# Fitting a helical minibinder to a nuclear transport factor 2 family protein

An arginine projects from a helix of the target, offering a positive charge at its tip and a long hydrocarbon stem to lean against. It belongs to a nuclear transport factor 2 family protein from Pseudomonadota, and the site around it also takes in neighboring strands and loops.

Target sequence: MQIKPAPTTPPAVVPYGHPDFFDAYGAAWGFKETLINFYAPDGQYTDKASMVVVKGHEMLARFMKVYLQFSPKCTVTFINWIKSDKGFAAEWVWEGTNDGPLRLHGQESPKNGKPWSIPGISICTVNDQGKIQTHADYWDSDALLATWK

Starting binder, 69 residues: DDDDDDDDDDRREIREMLEEIIELLRKKGLDVDDFLDFFREYRKRFGGNPRDIVHFLDFILIILEVDDD

All structures and changes in binding described here come from computation, and none is a laboratory measurement.

The binder faces this arginine, target R62, with the end of its first helix, its third helix and its acidic tail. Its second helix lies against the target's M51, V53 and K55. Each step makes one substitution in the incumbent, the best design so far, and the substitution is carried forward only if the variant ranks higher.

## Step 1: L64M

Binder L64, near the end of helix 3, rests against target M59, while its backbone hydrogen-bonds to target R62. Replacing it with methionine is predicted to be highly damaging.

The variant has no reliable pose from which to read contacts. Methionine is hydrophobic too, but it is unbranched and more flexible, so leucine's shape may matter here.

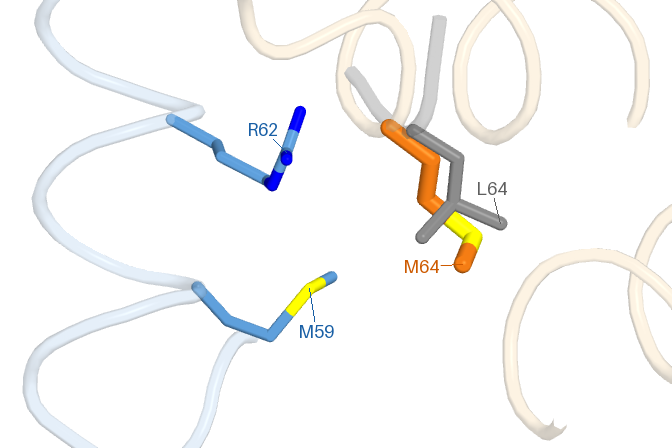
L64M laid onto the earlier pose near target M59 and R62, with the old side chain gray, the new one orange and target residues blue. Each close-up shows one of several predicted models, with close polar atoms joined by dashes; some don't hold up in repeat predictions, and the text doesn't count them.

## Step 2: D58W

Binder D58, on helix 3, forms a salt bridge with R103 in a target loop. With tryptophan in its place, the design ranks far lower.

The model cannot place this binder with confidence. Tryptophan removes the negative charge and adds a bulky ring system, and either change could be responsible.

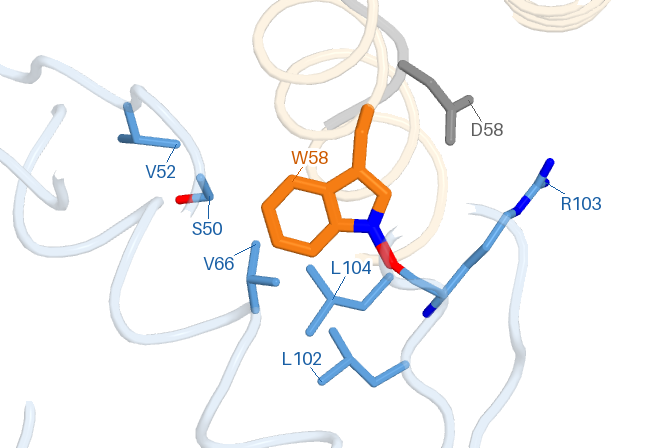
D58W with target S50, V52, V66 and L102 to L104.

## Step 3: Y42G

On helix 2, binder Y42 lies against target M51. The glycine variant underperforms in silico.

Its docking is uncertain. Glycine leaves no side chain to cover the methionine and also tends to loosen helices, so the cost could lie in packing, folding or both.

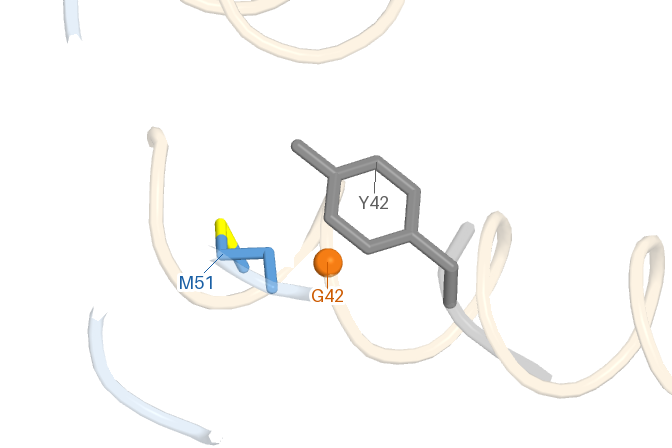
Y42G beside target M51.

## Step 4: I63P

Binder I63, on helix 3, touches target V52, R62 and F63, where strand and helix meet. Proline here drops the design far down the ranking.

No dependable complex emerges. Proline lacks the backbone NH used in helical hydrogen bonding, so it probably distorts helix 3 as well as giving up isoleucine's nonpolar reach.

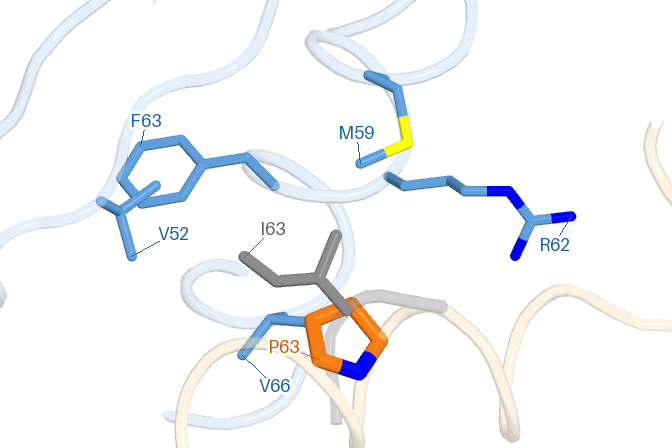
I63P laid onto the earlier pose, with target V52, M59, R62, F63 and V66.

## Step 5: L64T

Threonine now replaces binder L64, the neighbor of target M59 and R62. This variant underperforms badly in silico.

Its position on the target is unresolved. Threonine is shorter, polar and less suited to helices, but since methionine also fares poorly, polarity is unlikely to be the whole explanation at this position.

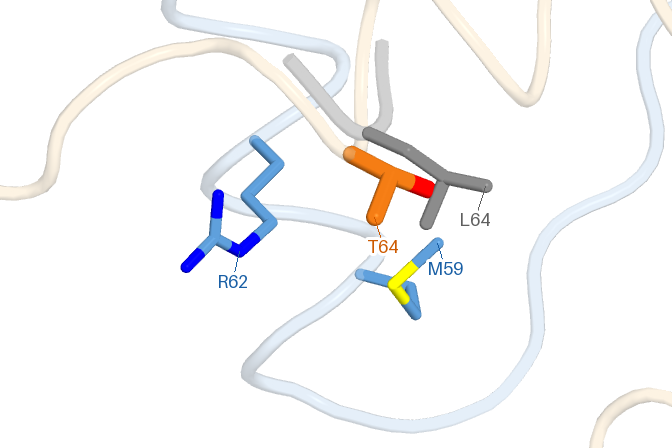
L64T with target M59 and R62.

## Step 6: Y42H

Histidine takes the place of binder Y42, the ring lying on target M51. The substitution is predicted to be tolerated, with no clear gain, so the incumbent keeps tyrosine.

Binder H42 still contacts target M51 and adds a hydrogen bond to its backbone, while binder F59 picks up target L102. Set beside the glycine result, this suggests that a ring covering the methionine is useful, and that it need not be tyrosine.

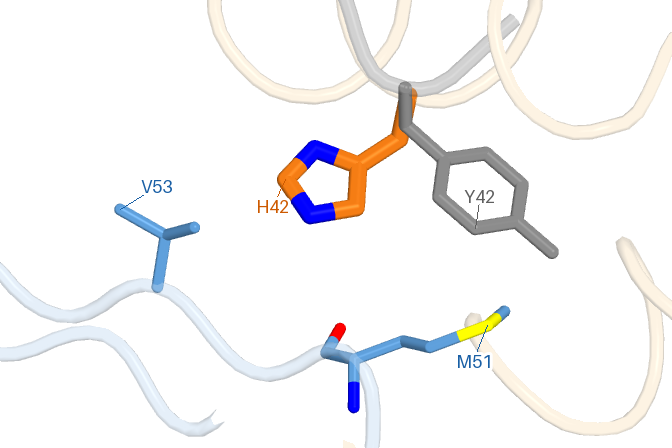
Y42H with target M51 and V53.

## Step 7: F38I

Binder F38, on helix 2, sits against V53 on a target strand. Exchanging it for isoleucine lowers the design's rank.

The resulting pose is too uncertain to interpret. Isoleucine keeps the hydrophobic character, so the loss may reflect the missing reach and flat face of the ring.

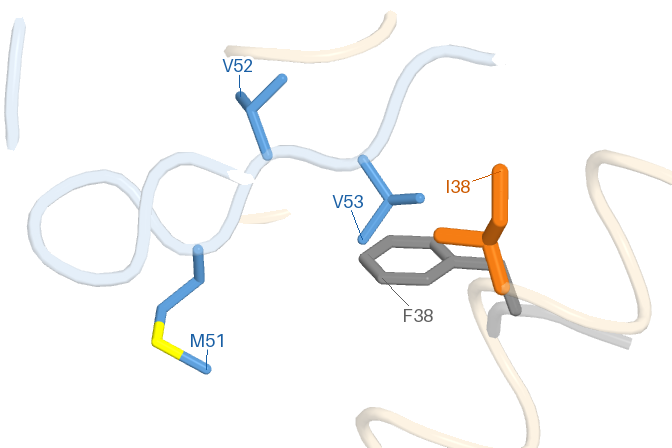
F38I laid onto the earlier pose, with target M51, V52 and V53.

## Step 8: L64I

Binder L64, against target M59 and hydrogen-bonded to target R62, becomes its isomer, isoleucine. The predicted damage is severe.

Again there is no trustworthy pose. Size and hydrophobicity are almost unchanged, but the branch moves next to the backbone. That may spoil the fit against M59 or disturb the end of the helix.

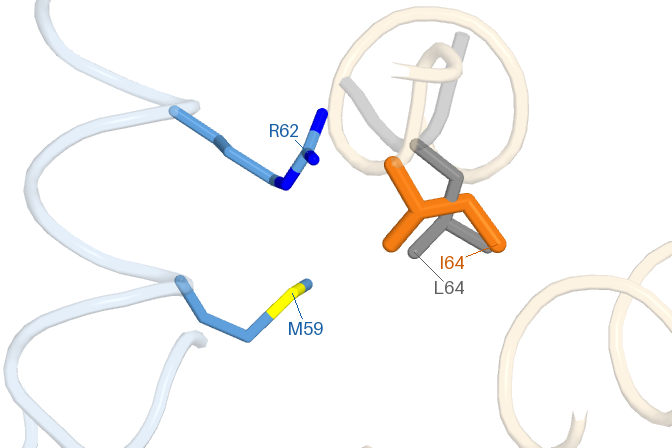
L64I laid onto the earlier pose, with target M59 and R62.

## Step 9: L64Y

Tyrosine puts an aromatic ring where binder L64 meets target M59 and R62. The variant ranks far below the incumbent.

The model finds no convincing placement. Methionine, threonine, isoleucine and tyrosine could all, in principle, make the same backbone hydrogen bond as leucine. Their shared result suggests that leucine's particular shape is needed, whether for packing or for holding that backbone in position.

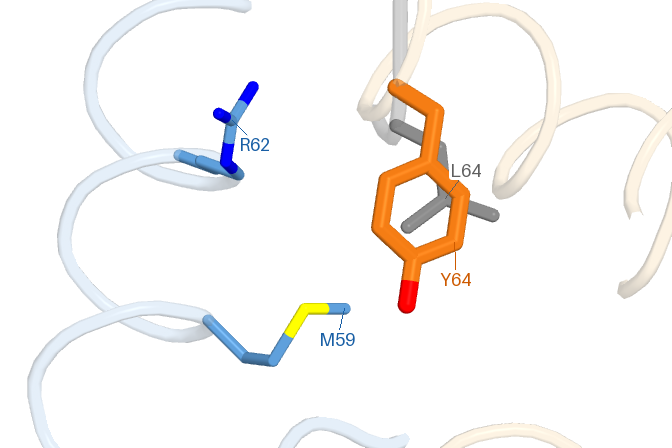
L64Y with target M59 and R62.

## Step 10: D67Q

In the binder's tail, D67 makes a backbone hydrogen bond to target K65. Glutamine at this position is predicted to be very damaging.

No credible pose remains, and the old contact does not explain why, since glutamine has the same backbone. A change in the tail's charge or preferred shape is possible but unconfirmed.

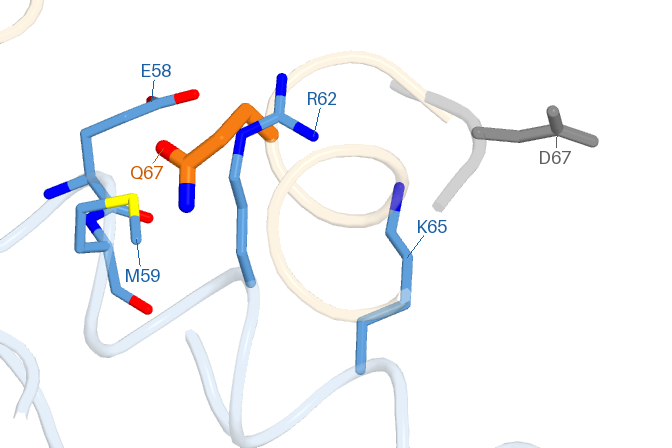
D67Q laid onto the earlier pose, with target E58, M59, R62 and K65.

## Step 11: D68Q

Binder D68 forms a salt bridge with target R62, though it also lies near the like-charged target E58. The neutral glutamine variant falls far behind in silico.

It cannot be docked reliably. Removing the charge should ease repulsion from E58, so the result suggests that the attraction to R62 matters more.

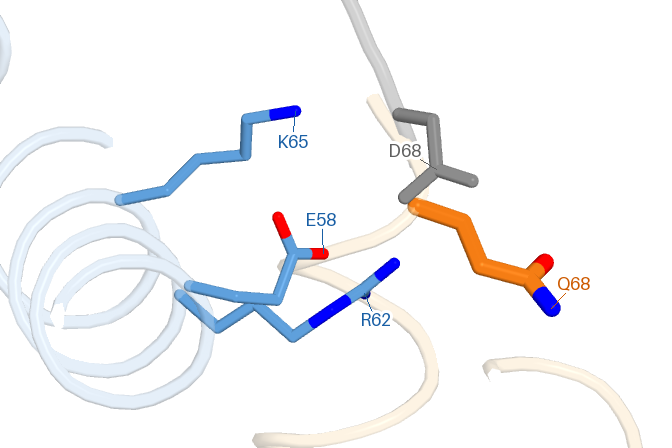
D68Q laid onto the earlier pose, with target E58, R62 and K65.

## Step 12: I62Q

Binder I62, on helix 3, touches target V66 and R103. Glutamine here is predicted to be strongly advantageous, and this variant becomes the incumbent.

Binder Q62 stays against target R103 and adds a hydrogen bond to its backbone. Nearby packing shifts as well. Binder F56 gains target V52, binder F59 trades target V66 for Y67, and binder I63 trades target V52 for M59.

The likely lesson is that an exposed loop backbone offers polar groups that isoleucine cannot satisfy. Glutamine can, while still lying along the arginine, although the repacking may contribute to the gain.

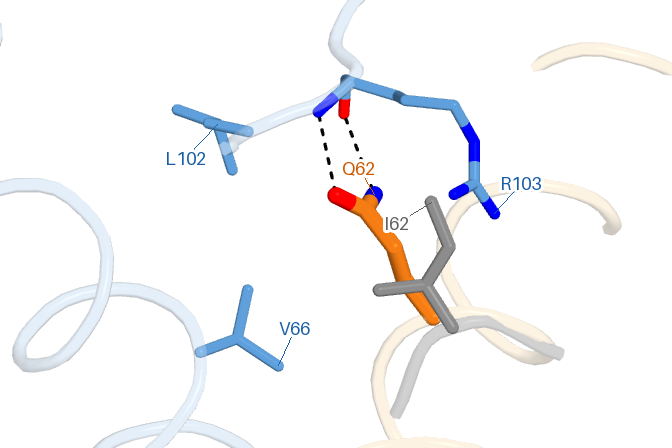
I62Q with target V66, L102 and R103.

## Step 13: I63W

In the incumbent, which now carries Q62, binder I63 contacts target M59, R62 and F63. Enlarging it to tryptophan gives a design that ranks much lower.

Binder W63 keeps those partners, reaches target V54 and hydrogen-bonds to the backbone of target M59. Elsewhere, however, binder L30 loses target E58, and binder F38 loses target Q44 and K55. The large ring may wedge the rest of the binder away. New contacts at one position can come at the expense of the wider interface.

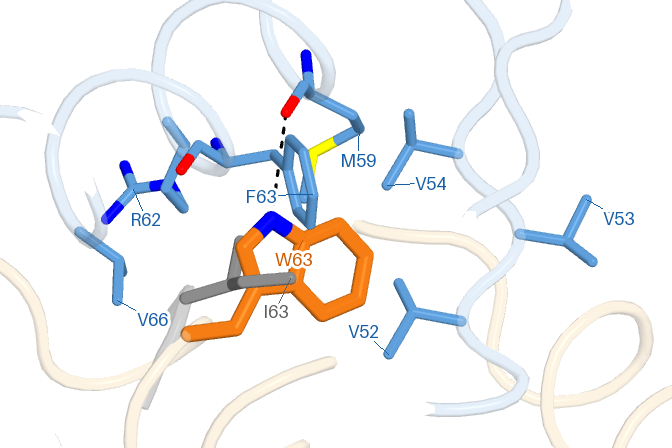
I63W with target V52 to V54, M59, R62, F63 and V66.

## Step 14: V66W

Binder V66, in the tail, nestles against target R62, K65 and V66, and its backbone hydrogen-bonds to R62. Tryptophan underperforms valine in silico.

Binder W66 retains the hydrogen bond but now rests on target K65 and Q69. Binder D68 switches its salt bridge from target R62 to K65, binder L64 loses its hydrogen bond to R62, and binder I63 leaves target M59. The extra bulk appears to loosen the binder's hold around the arginine.

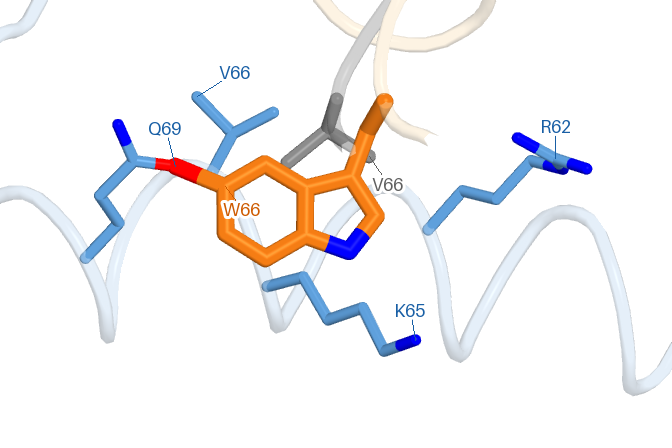
V66W with target R62, K65, V66 and Q69.

## Step 15: F59L

Binder F59, on helix 3, touches target S50, V52, F63, Y67, L102 and L104. The leucine variant outperforms the incumbent in silico and replaces it, with Q62 retained.

Binder L59 contacts only target V52, and binder I63 loses target M59. The contacts therefore do not explain the improvement. A smaller side chain that favors helices may let helix 3 sit more comfortably, but that is conjecture.

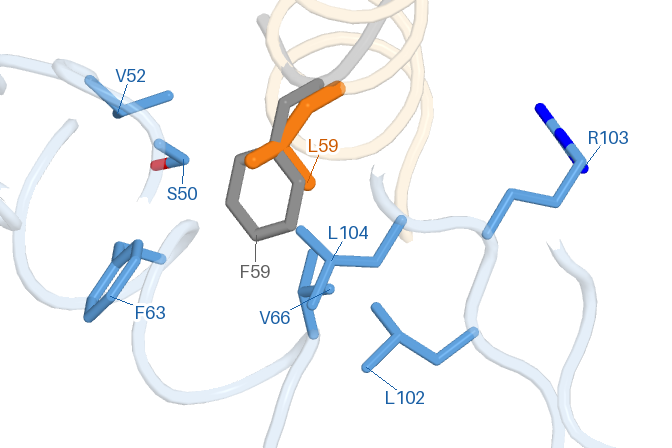
F59L with target S50, V52, F63, V66 and L102 to L104.

## Step 16: H55Y

Binder H55, on helix 3, lies against the target loop at H105 and G106. With tyrosine there, the design ranks below the incumbent carrying L59 and Q62.

Binder Y55 touches the same residues, so the contacts offer no clear cause. The smaller, more polar histidine ring may simply suit this loop better.

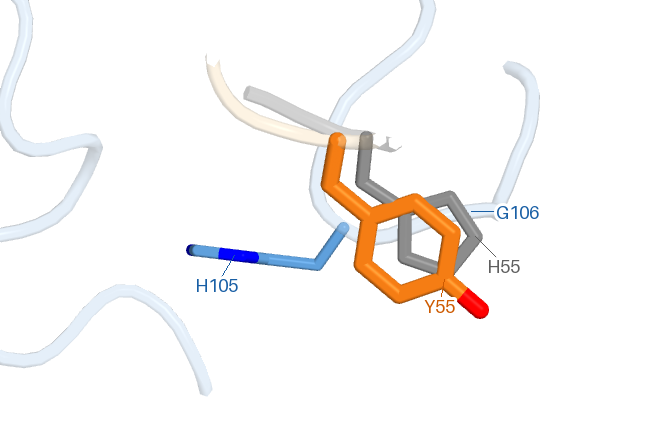
H55Y with target H105 and G106.

## Step 17: D67P

In the current incumbent, binder D67 only grazes target K65. Proline is predicted to be tolerated, leaving the rank essentially unchanged, and aspartate stays.

Binder P67 makes a backbone hydrogen bond to target K65. A negative charge thus seems dispensable here, at least in this design. Glutamine's poor showing might instead reflect tail shape, but it was tried before L59 and Q62 were present, so the comparison is indirect.

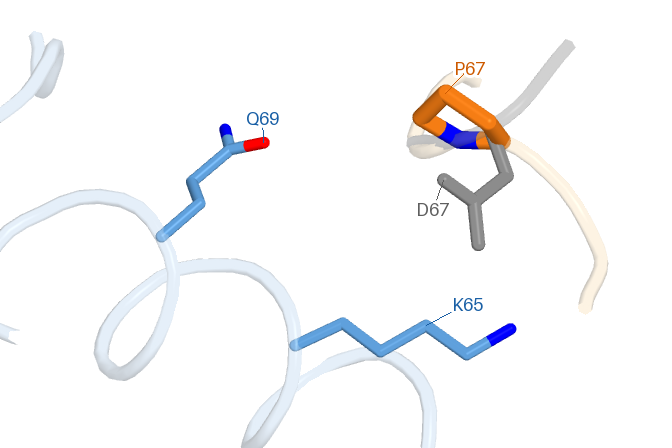
D67P with target K65 and Q69.

## Step 18: F38I

Isoleucine is tried again at binder F38, which now contacts target Q44, V53 and K55. The design underperforms by a wide margin in silico.

The binder adopts a different pose, with I38 against target W81, A89, A90 and I121, away from the original site. Isoleucine ranks lower in both backgrounds, which suggests that the phenylalanine ring helps hold helix 2 on the target strand.

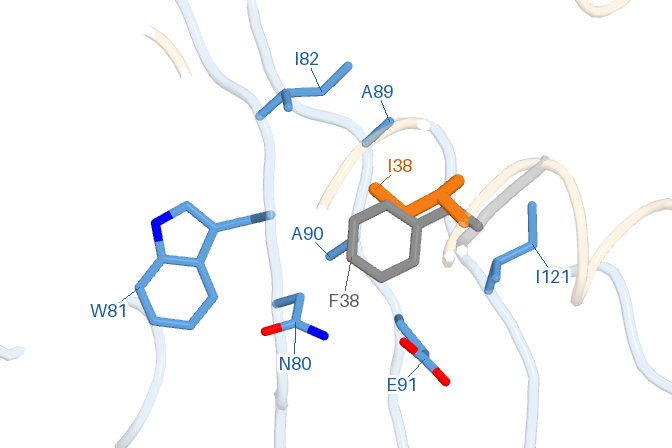
F38I with the old binder laid onto the new pose, showing target N80 to I82, A89 to E91 and I121.

## The resulting design

The best design overall comes from step 15 and carries I62Q and F59L. It ranks far above the start, and its interface is predicted with confidence.

Final sequence: DDDDDDDDDDRREIREMLEEIIELLRKKGLDVDDFLDFFREYRKRFGGNPRDIVHFLDLILQILEVDDD

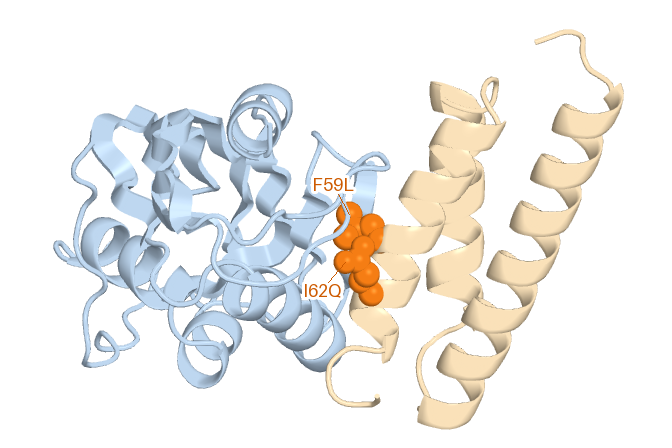
The whole final complex, with the target pale blue, the binder pale orange and side chains that differ from the start as orange spheres.

## What this target wants

Around target R62 and M59, the predictions favor a closely fitted helix end and tail. That means isoleucine at binder position 63, leucine specifically at 64, a compact valine at 66 and an acidic residue at 68. The backbone at 64 and 66 hydrogen-bonds to the arginine, while D68 pairs with its charge.

Along the target loop from R103 to G106, they favor polar binder residues: glutamine at 62 to reach the backbone, aspartate at 58 for the salt bridge, and histidine at 55. Along the target strand from M51 to V53, they favor phenylalanine at binder position 38, a tyrosine or histidine ring at 42, and leucine over phenylalanine at 59. Binder L30, D34, F46, F56 and I60 also contribute contacts but remain untested.

The predictions disfavor tryptophan at binder positions 58, 63 and 66, proline at 63, glycine at 42, tyrosine at 55 and glutamine at 67 or 68. Even seemingly mild hydrophobic swaps at 38 and 64 are predicted to be costly. Across this site, the modelled preference is for side chains that fit their surroundings, and extra bulk or extra contacts do not by themselves raise a design's rank.